A glutamate flanked by aspartates marks the binding site on this target, bacterial ribonuclease H, an enzyme that cuts the RNA strand of RNA–DNA hybrids. The binder is a 67-residue minibinder. All structures and binding effects described here come from computation, not from experiment.

Target sequence: MNIDIYTDGACSGNPGKGGWAYVIINKDEDSELLRGSGADPLTTNNRMELSAVINALKKAQTEYGTNGLCFSVYTDSQYVQQGISSWIFNWKKNNWKTASKQPVKNQDLWQELDKLSASLMPKWFWVKGHAGNKYNEICDNLAVSAMKTV

Starting binder sequence: SLDEFAASLEFNEDEAETLDFFWKAIFRVEIRIRRRRESARSTTALREELAAIEARLERFLRRVEAR

Co-folded model of the target and the binder:
Amino acid sequence: MNIDIYTDGACSGNPGKGGWAYVIINKDEDSELLRGSGADPLTTNNRMELSAVINALKKAQTEYGTNGLCFSVYTDSQYVQQGISSWIFNWKKNNWKTASKQPVKNQDLWQELDKLSASLMPKWFWVKGHAGNKYNEICDNLAVSAMKTV
Amino acid sequence: SLDEFAASLEFNEDEAETLDFFWKAIFRVEIRIRRRRESARSTTALREELAAIEARLERFLRRVEAR
């Protein structure tokens, strides 16, 4: 079974009130399996984008495990895409320090995402905002709605 | 195009955050424009807002390119 995961984060400032959301899709049937959202009263855009993906993968792992499934994660965040596909390899080699020997920002979430990625082995796709995909717009609406609850 | 210009560049962590801000802002204005057109309402103010965001994004991309 092919599982598509759409995610989005929203934040009313940076820092500020934030929300995250995901929608999990059976790609073969183009049907929604699950959705989720959450909020944080004081956070950042990047933390909400990371939280969306982390919570989606945790839910997918709990509900489906890893056996015989193909996961594809869609994000509109270059930060998430570049981090998981490129920056994380050097961060791990350098014991999670930057070139200036400062801790990597959002290290807590990056370490959690790294574990989930190693377990589920998803394919990662960057999408420029909304390109006519209804699930991207649904995720944006859910994240913004969650943000407004705090 | 701004899409092609951005795709030709490499971004560090802070620059990726800034780029994401611009793309998200553009995305949300474009949704509002589409909804206005579906309701046969004026989109002039929103298109001016979009153009302003795109001008700021282009200036940002040129700064990234120049470093």

The glutamate is target E49, which together with D8 and D76 forms salt bridges to K24 on the binder's second helix. That helix supplies most of the starting interface, running from target W87 at one end to target E137 at the other. Each candidate is made from, and compared with, the best design so far, called the reference.

## Candidate 1: N12V and R28I

The sequence containing N12V, in the loop before helix 2, and R28I, within that helix, is predicted to bind the target much more loosely. In the reference, binder N12 only grazes target W87, while R28 forms a salt bridge with target D140. The candidate cannot be placed reliably on the target. Loss of the salt bridge is a plausible cause, but the two mutations are not tested separately. Neither is kept.

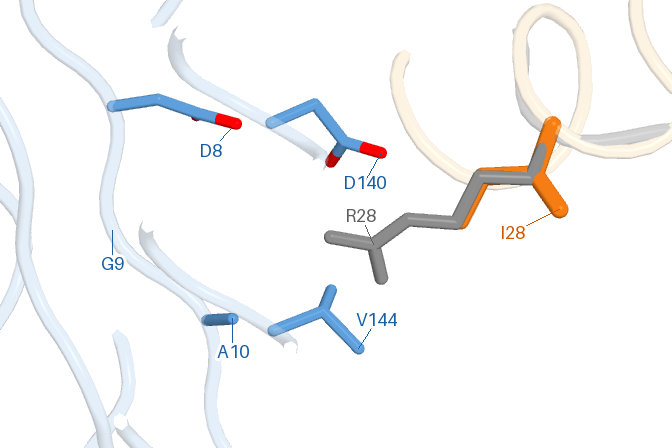
R28I overlaid on the reference pose near target D8, D140 and V144, with the old side chain gray, the new one orange and target residues blue. These views use one predicted model apiece and draw its polar contacts as dashes; the text goes by what most predictions agree on, which may be fewer bonds.

## Candidate 2: E38P

When E38P is introduced into the reference, predicted binding is essentially unchanged. Position 38 lies far along helix 2, where neither glutamate nor proline keeps up a contact with the target. Proline often disrupts helices, but any disturbance here may be too remote to matter. The starting design remains the reference.

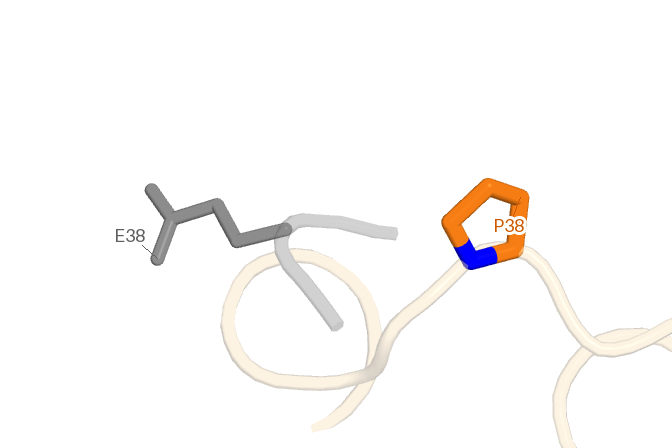
E38P, with the earlier binder overlaid on the new pose and no target residue near enough to draw.

## Candidate 3: A16L

What A16L produces is weaker predicted binding. Early in helix 2, the alanine nestles against target Q78, Y79 and W87. Leucine keeps Q78 and W87 but trades Y79 for Q82. New contacts appear elsewhere, including a salt bridge from binder R28 to target D8, while binder W23 leaves target K128 and binder K24 loses its hydrogen bond to the target G9 backbone. The extra bulk probably shifts the whole helix. Alanine stays.

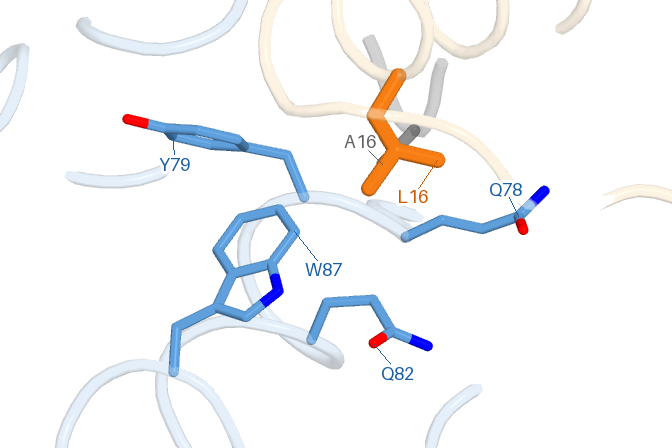
A16L beside target Q78, Y79, Q82 and W87.

## Candidate 4: K24H

For K24H, the computed verdict is destabilizing for binding. From the middle of helix 2, lysine pairs with target D8, E49 and D76 and hydrogen bonds to the backbone of G9. Histidine makes no lasting contact. Being shorter and mostly uncharged at neutral pH, it likely lacks both the reach and the charge that this acidic cluster favors. The mutation is dropped.

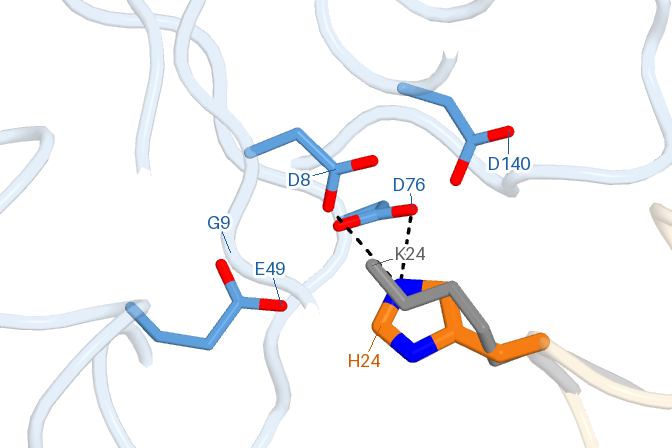
K24H with target D8, G9, E49, D76 and D140.

## Candidate 5: F21L

The sequence containing F21L is predicted to bind more tightly. Phenylalanine at this helix 2 position has no consistent partner, whereas leucine rests against target N45. Binder E17 also gains a hydrogen bond to the target N46 backbone, although binder A16 loses touch with target W87. The smaller, branched side chain seems to fit beside N45 better than a rigid ring does. This candidate becomes the reference.

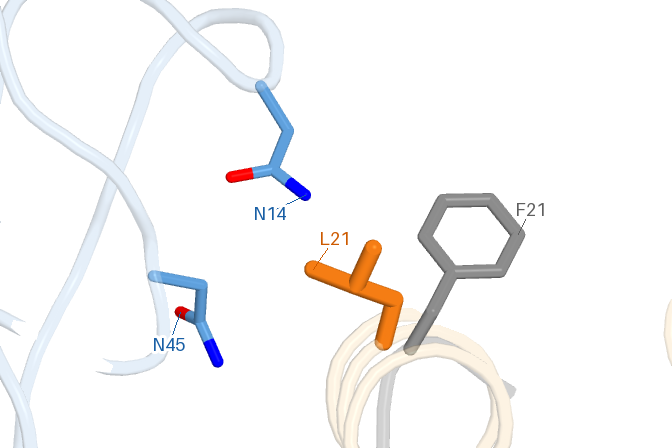
F21L beside target N14 and N45.

## Candidate 6: L21G

When L21G is introduced into the new reference, predicted binding is weakened. Glycine has no side chain to lay against target N45. Binder E17 loses its bond to the target N46 backbone and binder E13 leaves target Y79, while the contact between binder A16 and target W87 returns. Together with the phenylalanine result, this suggests that reaching N45 matters, though glycine may also loosen the helix. Leucine is retained.

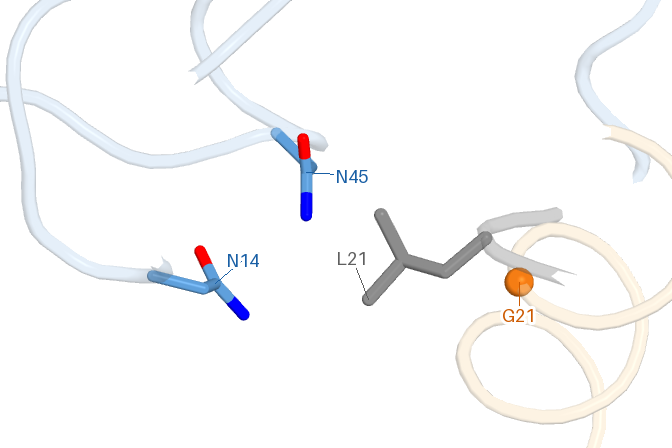
L21G beside target N14 and N45.

## Candidate 7: R28W

R28W produces weaker binding in the model. The arginine's salt bridge with target D140 gives way to a nonpolar contact between tryptophan and target V144. Next door, binder F27 comes away from target G129 and E137. The ring apparently does not make up for the lost charge pair on this acidic stretch of the target, and the reference keeps its arginine.

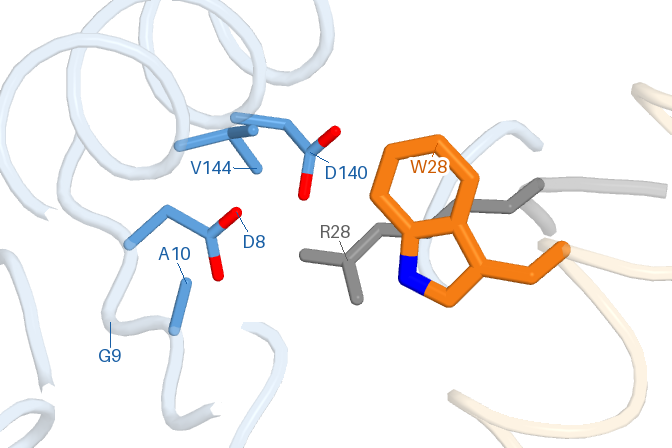
R28W with target D8, G9, A10, D140 and V144.

## Candidate 8: E17V

The predicted verdict on E17V is strongly destabilizing for binding. This helix 2 glutamate hydrogen bonds to target N14 and N46, and also engages the N46 backbone. With valine, no dependable binding arrangement emerges. Asparagine amides are good donors for a carboxylate, and a short hydrocarbon side chain cannot accept their hydrogen bonds, which probably accounts for the loss. E17 stays.

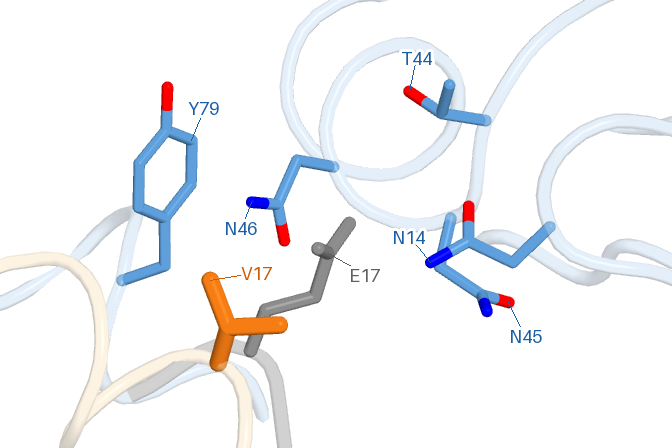
E17V among target N14, T44, N45, N46 and Y79.

## Candidate 9: F27Y

The sequence containing F27Y is expected to bind about as tightly as the reference. In the later half of helix 2, phenylalanine lies against target G129, H130, E137 and D140. Tyrosine retains only H130 and D140, and binder I31 slips off target E137. That these losses make so little difference suggests the contacts contribute little, or that the hydroxyl offsets them in these polar surroundings. The mutation is not adopted.

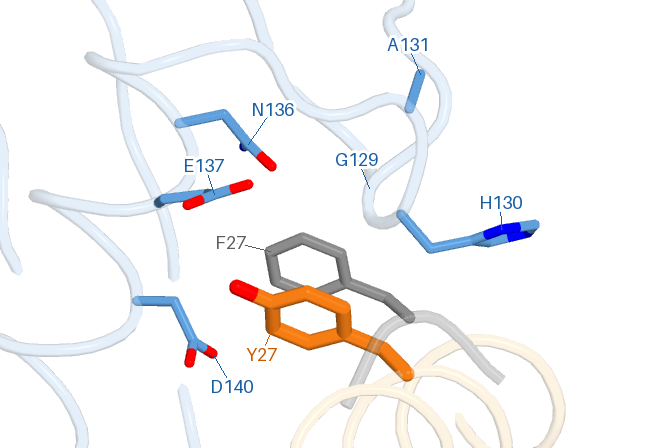
F27Y near target G129, H130, E137 and D140.

## Candidate 10: D20S

When D20S is introduced, modelled binding is greatly weakened. The aspartate, on helix 2, sits against target S77 and Q78, hydrogen bonding to S77 and to the backbones of Q78 and Y79. The serine candidate has no trustworthy pose. A carboxylate can accept hydrogen bonds from neighboring backbone amides at once, an arrangement that a short, neutral hydroxyl is unlikely to reproduce. D20 is retained.

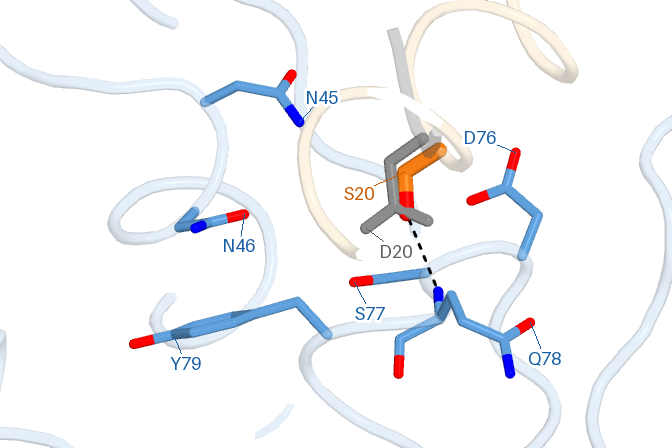
D20S with target N45, N46, D76, S77, Q78 and Y79.

## Candidate 11: R28L

What R28L produces is much weaker predicted binding. The salt bridge to target D140 disappears and leucine finds no stable partner, while binder F27 and I31 both part from target E137. Every candidate with a hydrophobic residue at position 28 fares worse, which points to the value of the positive charge. Tryptophan may suffer less because it at least reaches target V144. Arginine stays.

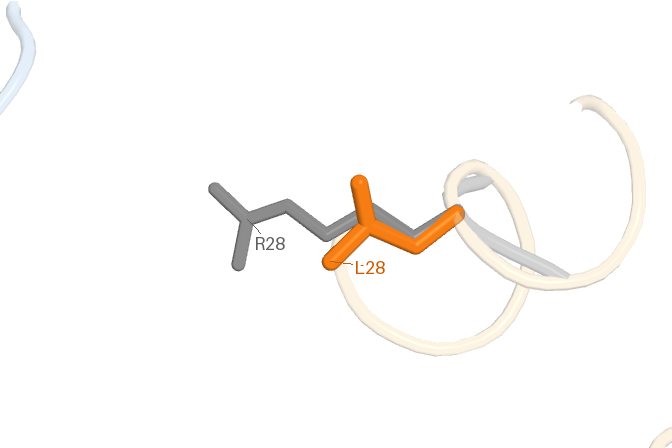
R28L, with the earlier binder overlaid on the new pose and no target residue within drawing range.

## Candidate 12: F27G

For F27G, the computed verdict is stabilizing for binding. The ring's contacts with target G129, H130, E137 and D140 shrink to a faint brush with H130. Binder I31 switches from target E137 to H130. At the other end of the helix, binder E13 leaves target Y79 and hydrogen bonds to W91, and binder A16 regains target W87.

Since phenylalanine and tyrosine perform alike, removing a bulky ring may let the helix settle more comfortably, but the contacts alone do not explain the gain. The reference now carries F21L and F27G.

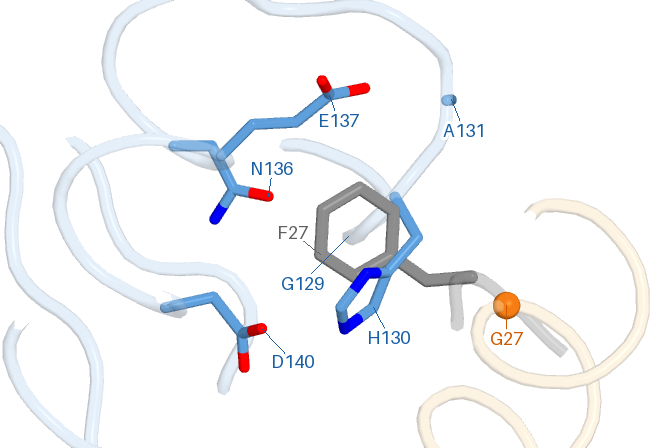
F27G near target G129, H130, E137 and D140.

## Candidate 13: D20E and K24L

The sequence containing D20E and K24L is predicted to bind far more loosely. These residues sit a helical turn apart, with D20 holding the target's S77 to Y79 segment and K24 pairing with target D8, E49 and D76. The candidate cannot be positioned with confidence. Glutamate may be too long for the first site, and leucine brings no charge to the second, but their shares of the loss are unknown. Both are dropped.

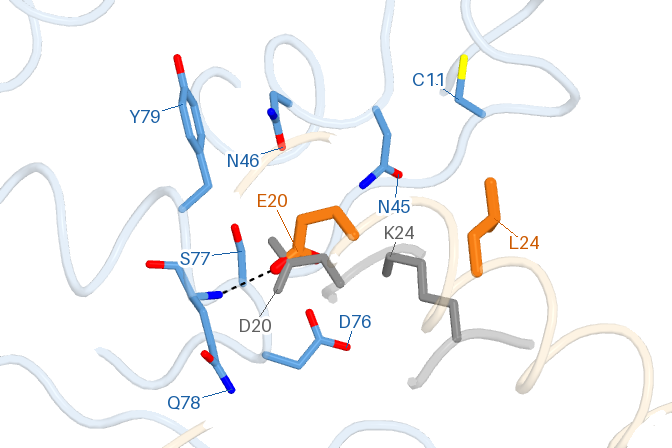
D20E and K24L with target C11, N45, N46, D76, S77, Q78 and Y79.

## Candidate 14: E13P and W23Y

When E13P and W23Y are introduced together, predicted binding is improved. At the start of helix 2, glutamate touches target W87 and W91 and hydrogen bonds to the latter, whereas proline leans on Y79 and W87. At position 23, tryptophan contacts target K128, and tyrosine adds W126.

Proline is usually well tolerated in a helix's first turn, and its ring suits aromatic neighbors. The smaller tyrosine may fit more easily beside W126. Either mutation or both could be responsible, and both pass into the reference.

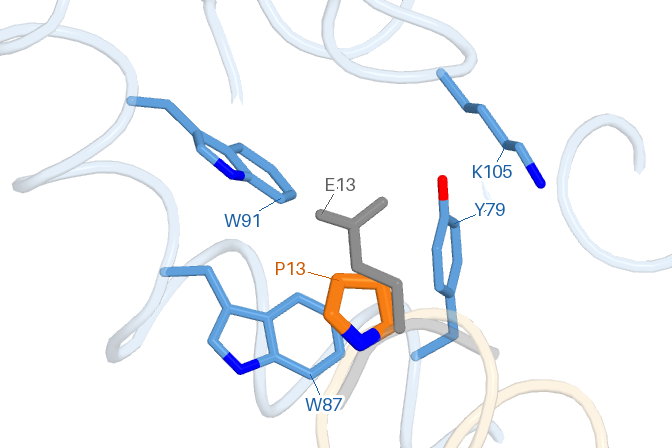
E13P with target Y79, W87, W91 and K105.

## Candidate 15: L19F

L19F produces essentially unaltered binding in the model. Leucine and phenylalanine at this helix 2 position both lie against target Q78. Binder F11 now reaches Q78 too, with no evident benefit. The position seems to accept either hydrophobic shape, and the reference keeps leucine.

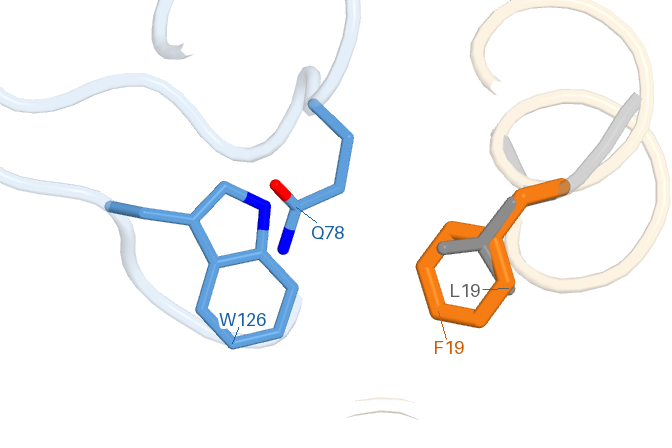
L19F beside target Q78 and W126.

## Candidate 16: R34K

The predicted verdict on R34K is neutral for binding. Late in helix 2, arginine forms a salt bridge with target E137, which lysine does not maintain. A peripheral charge pair may be worth little in competition with water, or the retained positive charge may be enough. R34 stays.

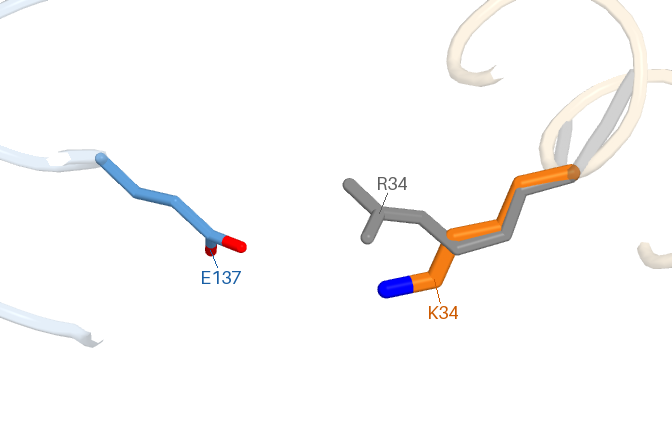
R34K beside target E137.

## Candidate 17: E17L

The sequence containing E17L is expected to bind much more loosely. Leucine still rests on target N46, but the glutamate's hydrogen bonds to N14 and N46 are gone. Taken with E17V, this suggests that position 17 depends on its polar bonds and that filling the space is not enough. The mutation is discarded.

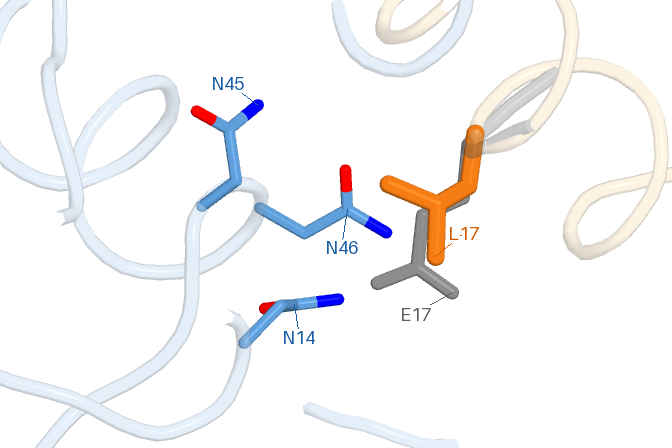
E17L with target N14, N45 and N46.

## Candidate 18: A16P

When A16P is introduced, predicted binding is sharply weakened. Alanine fits against target Q78, Y79 and W87, while the proline candidate finds no reliable placement. Position 16 lies further into the helix than P13, so proline's ring and missing amide hydrogen may distort the backbone. As with leucine, crowding of a snug site is also plausible. Alanine is retained.

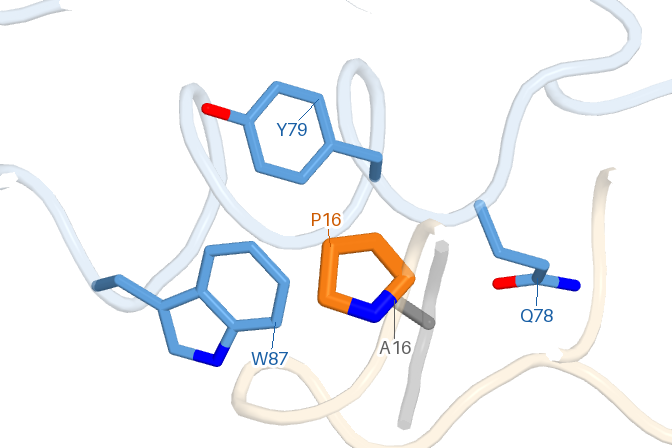
A16P overlaid on the reference pose beside target Q78, Y79 and W87.

## Candidate 19: D14E and L19E

What D14E and L19E produce together is far weaker computed binding. In the reference, these helix 2 residues form a salt bridge with target K105 and lie against target Q78, respectively. No convincing pose is found for the candidate. The longer side chain at 14 might misalign the salt bridge, and glutamate at 19 puts another negative charge into an already acidic stretch of the binder. The effects cannot be separated, and neither mutation is kept.

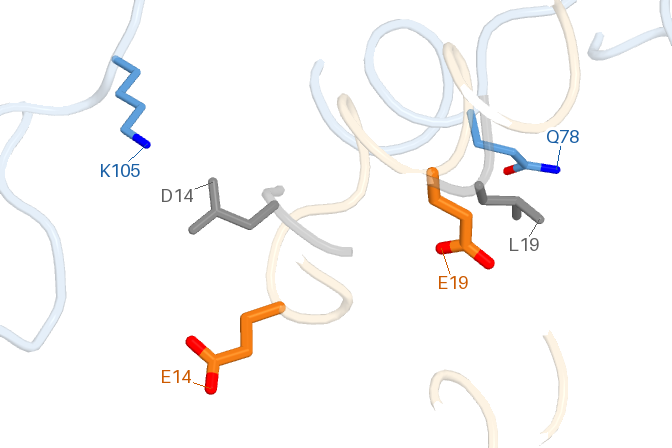
D14E and L19E overlaid on the reference pose near target Q78 and K105.

## The resulting design

The best design is candidate 14, which carries E13P, F21L, W23Y and F27G. It is predicted to bind far better than the starting design, and its interface is modelled with confidence.

Final binder sequence: SLDEFAASLEFNPDEAETLDLFYKAIGRVEIRIRRRRESARSTTALREELAAIEARLERFLRRVEAR

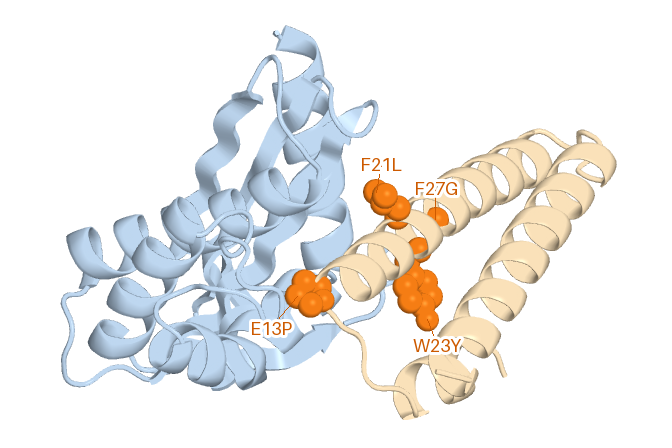
The whole final complex, with the target pale blue, the binder pale orange and side chains that differ from the start as orange spheres.

## What this target wants from a binder

The predictions favor a helix with well-placed polar side chains. Binder E17 offers a carboxylate to target N14 and N46, and binder D20 offers another to target S77 and the backbone just beyond it. Long, positive side chains suit the acidic surface, with binder K24 facing target D8, E49 and D76, and binder R28 worth retaining although its salt bridge to target D140 is not among the final design's contacts.

Around these, the predictions favor modest size: alanine at binder position 16, leucine at 21 against target N45, and glycine over an aromatic ring at 27. Binder P13 and Y23, which meet the target's aromatic residues, are supported only as a pair. There is some latitude for phenylalanine at 19, lysine at 34 and proline at 38.

The changes to avoid, by the same predictions, are hydrophobic residues at 17 or 28, serine at 20, histidine at 24, leucine or proline at 16, and glycine at 21, along with the combinations of D20E with K24L and D14E with L19E.